The target is a DUF4174 domain-containing protein from Bacteroidota.

Target sequence: MKKIALILLTALSISANAQTKQSNMKEQKNYTIMLLMNATAKWLSLNRAERSAFFEKEVIPIFSKVGENTKINLYDSEYFHSSVSDFMIINTTHLDEYELIIELLRDTKIYGAPYFDIKDIIIGQENLFESFNEKFKSFN

Starting nanobody, numbered sequentially along the chain: QLQLVESGGGLVQAGGSMRLSCAASGSISGYSMGWHRQAPGKQRELVAAILDDSTYYDDSVKGRFTISRDNTKNTVYLQMNSLKVEDTAVYYCARTRKYEGQGIYWGQGTQVTVSS

All structures and binding outcomes here come from a computer prediction, not from measurement.

How does the binder mutant D52N/S54G compare with the starting nanobody?

It is predicted to bind more weakly. The substitutions remove a negative charge and a hydroxyl from CDR2. Neither design has a reliable placement on the target, so contacts cannot explain the difference. The start remains the baseline, the design on which the next mutant is built.

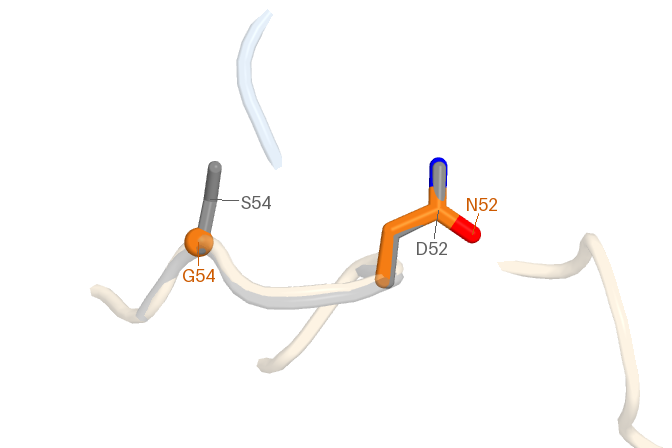
D52N/S54G, with the old binder overlaid on the new pose and no target residue near enough to draw; close-ups show old side chains in gray, new ones in orange and target residues in blue. Each close-up shows one of several predicted models, with close polar atoms joined by dashes; some don't hold up in repeat predictions, and the text doesn't count them.

What does A94F/E100D do in the binder's CDR3?

Predicted affinity decreases. Ala94 gains an aromatic ring and Glu100 becomes a shorter acid, but the binding geometry is still too uncertain to show which matters. Neither substitution is kept.

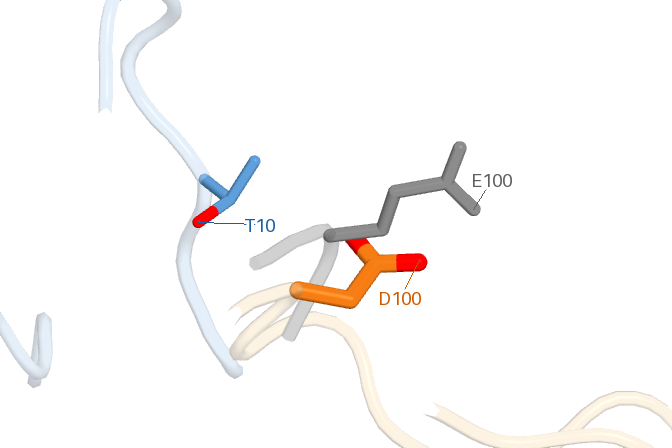
E100D, shown with target Thr10.

How does T55N/D58V fare in CDR2?

It comes out behind in the prediction and is dropped. Binder Thr55 becomes an amide and Asp58 turns hydrophobic, again with no dependable contacts to interpret.

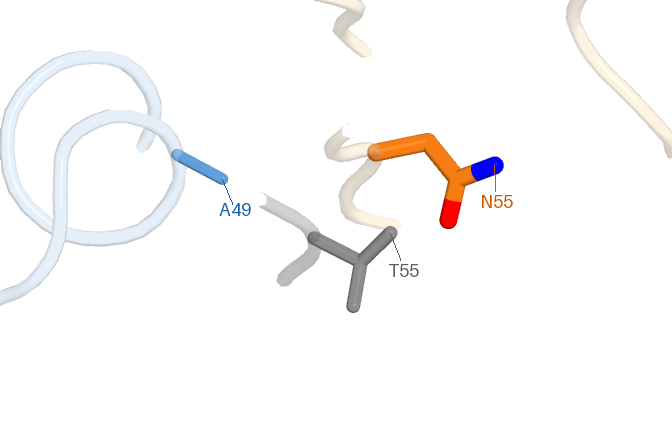
T55N, shown with target Ala49.

What happens with S54G/A94L?

The pair is predicted to impair binding, so the baseline stands. Glycine allows more flexibility in CDR2 and leucine adds bulk at the base of CDR3, but without a settled pose the cause is unclear.

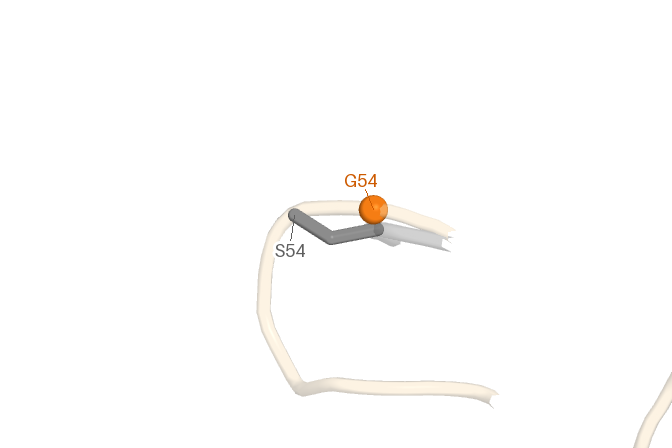
S54G, with the old binder overlaid on the new pose and no target residue in range.

What is the effect of K98Y/G101L in CDR3?

Predicted affinity increases, and the nanobody now takes a defined pose. Binder Tyr98 rests against target Trp43, Arg51 and Ser52, while binder Leu101 nestles among target Phe55, Phe63, Ile72 and Leu74. Leucine can cover this hydrophobic patch as glycine cannot, which plausibly anchors the loop, though the two substitutions are not tested separately. This mutant becomes the baseline.

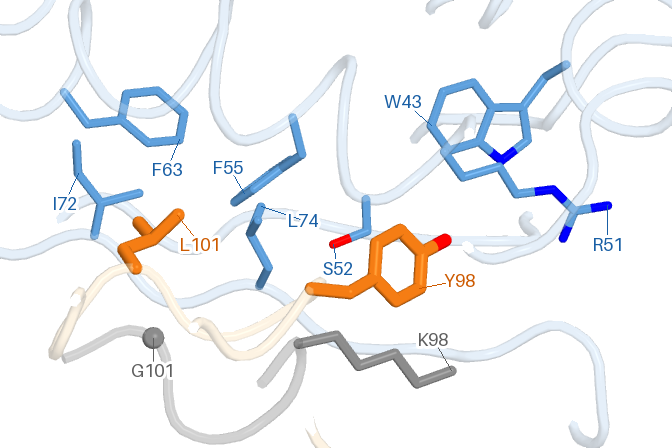
K98Y/G101L, shown with target Trp43, Arg51, Ser52, Phe55, Phe63, Ile72 and Leu74.

How does S32R/L101F compare with this baseline?

It is predicted to bind far more weakly and is discarded. In the baseline, Ser32 of the binder's CDR1 hydrogen-bonds to target Ser52, and binder Leu101 fits the hydrophobic patch. The mutant has no reliable pose. Both replacements are larger, so crowding at either site could be responsible.

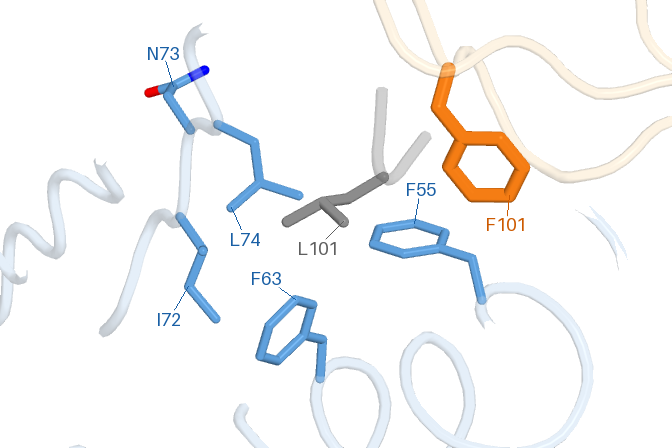
L101F overlaid on the baseline pose, with target Phe55, Phe63, Ile72, Asn73 and Leu74.

What does Y56H do on its own?

Predicted affinity decreases sharply, and the placement becomes uncertain. Tyr56 in the binder's CDR2 lies along target helix residues Ala49, Glu50 and Ala53 and hydrogen-bonds to target Lys57. The smaller, more polar histidine probably cannot provide both that coverage and that reach. Tyrosine stays.

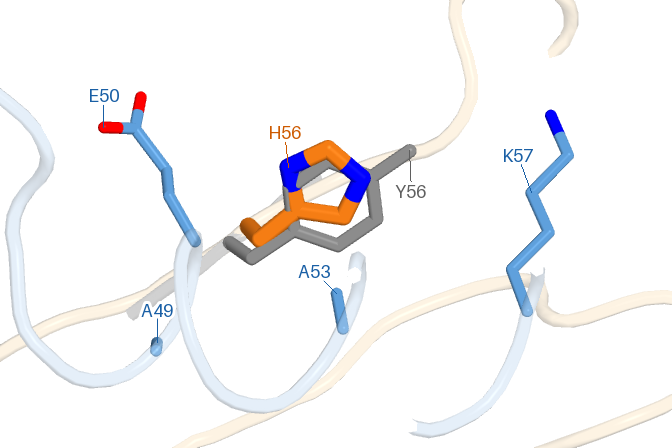
Y56H, shown with target Ala49, Glu50, Ala53 and Lys57.

Where does Y56R/Y98F rank?

It comes out far behind in the prediction, with no defined pose, and is set aside. Arginine replaces the binder's ring on the helix with a flexible positive side chain, which target Lys57 may repel. Binder Tyr98, previously against target Trp43, Arg51 and Ser52, loses only its hydroxyl. The Y56H result makes position 56 the likelier cause, without clearing position 98.

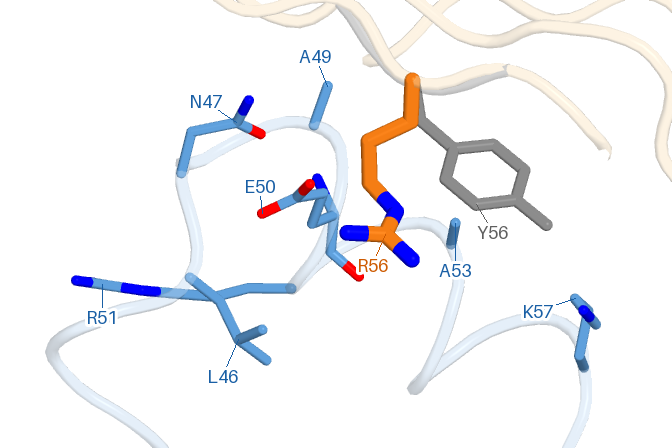
Y56R overlaid on the baseline pose, with target residues including Ala49, Glu50, Ala53 and Lys57.

What follows from S29D in CDR1?

Predicted affinity is essentially unchanged. Neither serine nor aspartate at binder position 29 makes a lasting target contact, so the added charge probably has little to act on. The baseline keeps Ser29.

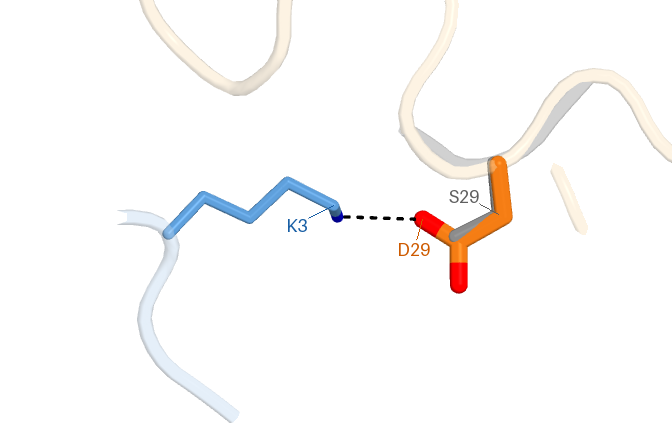
S29D, with the old binder overlaid on the new pose and target Lys3 drawn.

How does the nanobody respond to L51I/Y99V?

It comes out about level in the prediction, and the baseline holds. Binder Ile51 leans on target Arg48 and Ala49 just as leucine does, as suits a swap between similar aliphatic side chains. Binder Tyr99 only grazes target Leu74 and Asp76, and valine makes no persistent contact. Binder Thr96 also loses its packing against target Glu56, with no evident net cost.

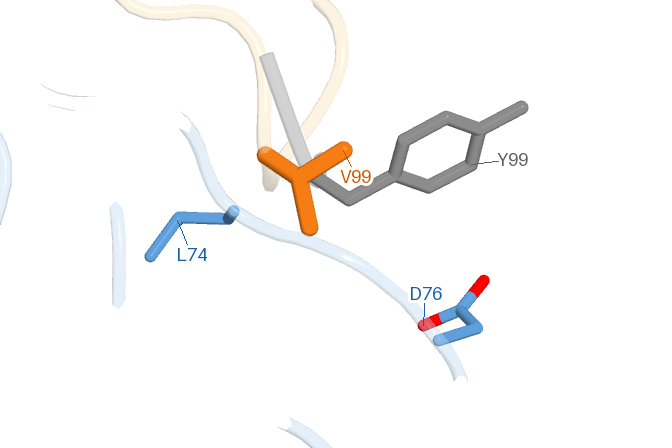
Y99V, shown with target Leu74 and Asp76.

What about S32G/L51F?

These substitutions are predicted to impair binding severely, leaving no trustworthy pose, and neither is kept. Glycine removes the binder hydroxyl that bonds to target Ser52, while phenylalanine puts a rigid ring where binder Leu51 meets target Arg48 and Ala49. The missing bond, the altered shape or both could account for the loss.

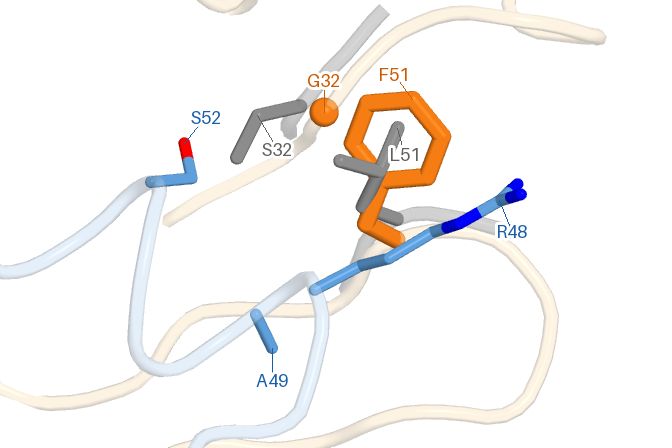
S32G/L51F, shown with target Arg48, Ala49 and Ser52.

How does T55Q/Y99V compare?

It is predicted to bind about as tightly as the baseline, which stays. Binder position 55 keeps its backbone hydrogen bond to target Asn47, a bond that need not depend on the side chain. Valine again gives up the faint contacts of binder Tyr99. Elsewhere, binder Ser54 trades packing against target Ala49 for hydrogen bonds to the backbone of Arg48 and Ala49, and binder Thr96 parts from target Glu56.

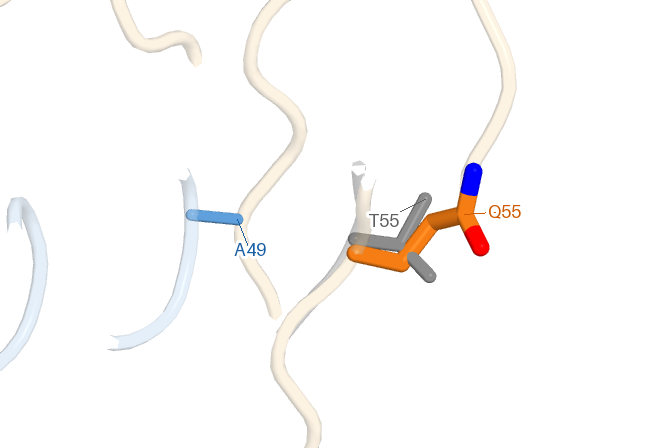
T55Q, shown with target Ala49.

What does S54I/T55L do to the same loop?

Predicted affinity decreases greatly, the pose is no longer well defined, and the mutant is dropped. In the baseline, binder Ser54 sits close against target Asn47, Arg48 and Ala49, beside the backbone bond from binder Thr55. Since position 55 tolerates glutamine, the bulky isoleucine at 54 is the stronger suspect, although leucine may contribute.

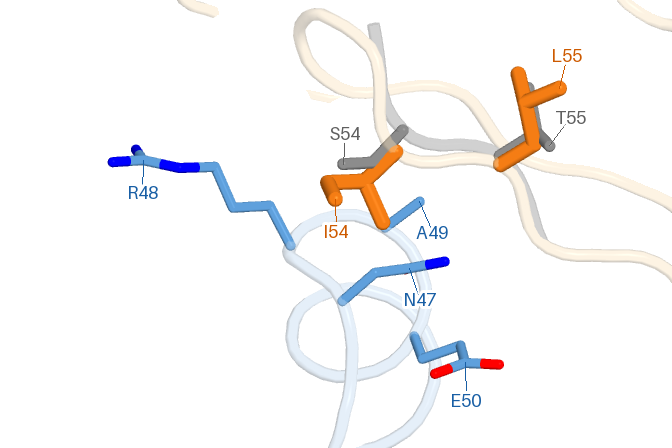
S54I/T55L overlaid on the baseline pose, with target Asn47, Arg48, Ala49 and Glu50.

How does the single substitution D52T fare?

The mutant is predicted to bind more weakly and cannot be placed reliably. Binder Asp52 makes only glancing contact with target Arg48, but opposite charges attract without tight packing, and neutral threonine would forfeit that attraction. Aspartate is retained.

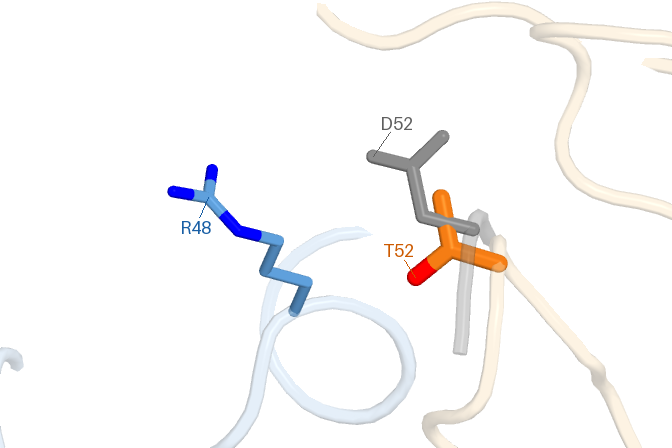
D52T, shown with target Arg48.

What is the effect of G103K in CDR3?

It is predicted to improve binding and joins the baseline. Binder Lys103 itself only brushes target Ile60, where glycine has no stable contact, so the benefit may be indirect. Binder Asp52 now forms a salt bridge with target Arg48, and binder Thr96 and Tyr98 reach target Ile60 and Leu74, respectively. The backbone bond from binder Thr55 to target Asn47 is lost.

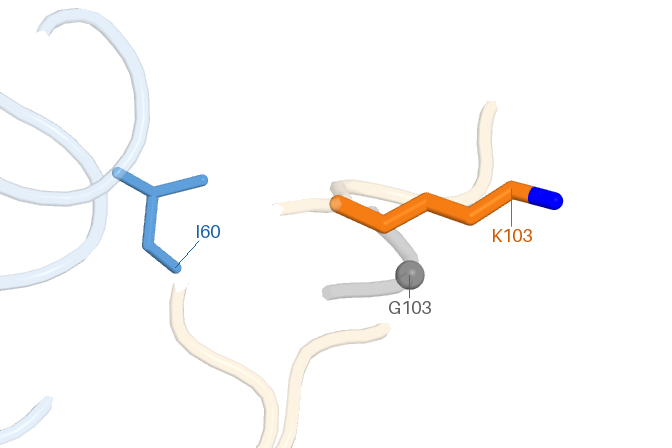
G103K, with the old binder overlaid on the new pose and target Ile60 drawn.

Where does L51Y/Q102D stand against this baseline?

It comes out behind in the prediction and is not carried forward. Binder Tyr51 still meets target Arg48 and Ala49. Binder Gln102, however, hydrogen-bonds to the backbone of target Phe63, Thr70 and Ile72 and lies against Phe63 and Ile72, and aspartate keeps none of this. Being shorter and unable to donate side-chain hydrogen bonds, it is the likelier cause. Binder Thr55 regains its bond, but Thr96 and Tyr98 lose their newly gained contacts.

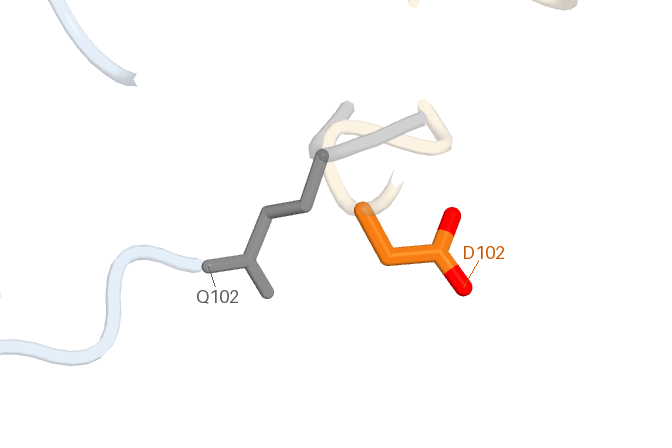
Q102D, with the old binder overlaid on the new pose and no target residue near enough to draw.

What happens with T96H/L101R?

Predicted affinity decreases steeply and the pose shifts, so the baseline is unchanged. Binder Leu101 covers target Phe55, Phe63 and Leu74, whereas arginine finds no steady partner, probably because burying a charge there is costly. Binder His96 keeps target Glu56 but loses Ile60. Binder Gln102 also loses its bonds to target Phe63 and Thr70, although binder Thr55 recovers its bond to Asn47. Either substitution may contribute.

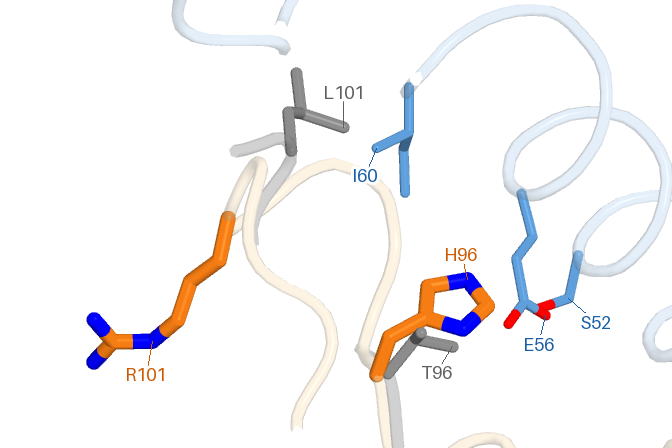
T96H/L101R, with the old binder overlaid on the new pose and target Ser52, Glu56 and Ile60 drawn.

How does Y98K/Y99G fare?

It is predicted to bind more tightly and becomes the baseline. Binder Tyr98 lies against target Phe55 and Leu74. Lysine, the starting residue here, keeps the Leu74 contact and adds salt bridges to target Asp76 and Asp86. Binder Gly99 gives up tyrosine's light touch on target Leu74 and Asp76, and binder Thr55 bonds to target Asn47 again. Charge pairing plausibly explains the gain, perhaps helped by glycine's flexibility, but their separate effects are unknown.

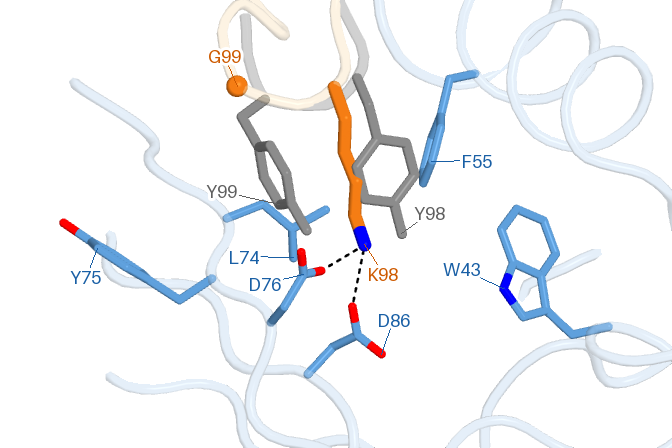
Y98K/Y99G, shown with target Trp43, Phe55, Leu74, Tyr75, Asp76 and Asp86.

This mutant is the best overall. It differs from the start by Y99G/G101L/G103K and comes out far ahead of it in the prediction, with an interface modelled at moderate confidence.

Final sequence: QLQLVESGGGLVQAGGSMRLSCAASGSISGYSMGWHRQAPGKQRELVAAILDDSTYYDDSVKGRFTISRDNTKNTVYLQMNSLKVEDTAVYYCARTRKGELQKIYWGQGTQVTVSS

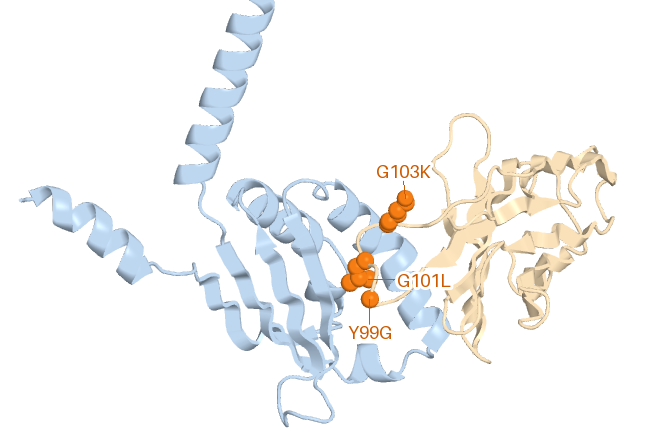
The whole final complex, with the target in pale blue, the binder in pale orange and side chains that differ from the start as orange spheres.

Against this target, the predictions favor a CDR3 that combines hydrophobic packing with well-placed polar groups. Binder position 101 suits leucine, covering target Phe55, Phe63 and Leu74. Position 102 suits glutamine, whose amide reaches the target backbone, and position 98 suits lysine, pairing with target Asp76 and Asp86, at least with glycine at 99. Binder Lys103 helps despite little direct contact, while binder Thr96 and Ile104 lie against target Ile60.

Along the target helix, the predictions favor tyrosine at binder position 56 and aspartate at 52, each supported by a single substitution. With less certainty, they favor leucine or isoleucine at 51 and small, polar serines at 32 and 54. The binder's framework also takes part, with His36 bonding to target Glu56 and Leu46 meeting target Ala53 and Lys57. Binder positions 29, 55 and 99 accept some variation. The changes to avoid are those that accompany weaker predicted binding: replacing Tyr56, neutralizing Asp52, a short acid at 102, a charge or aromatic ring at 101, and either bulk or glycine at 32 or 54.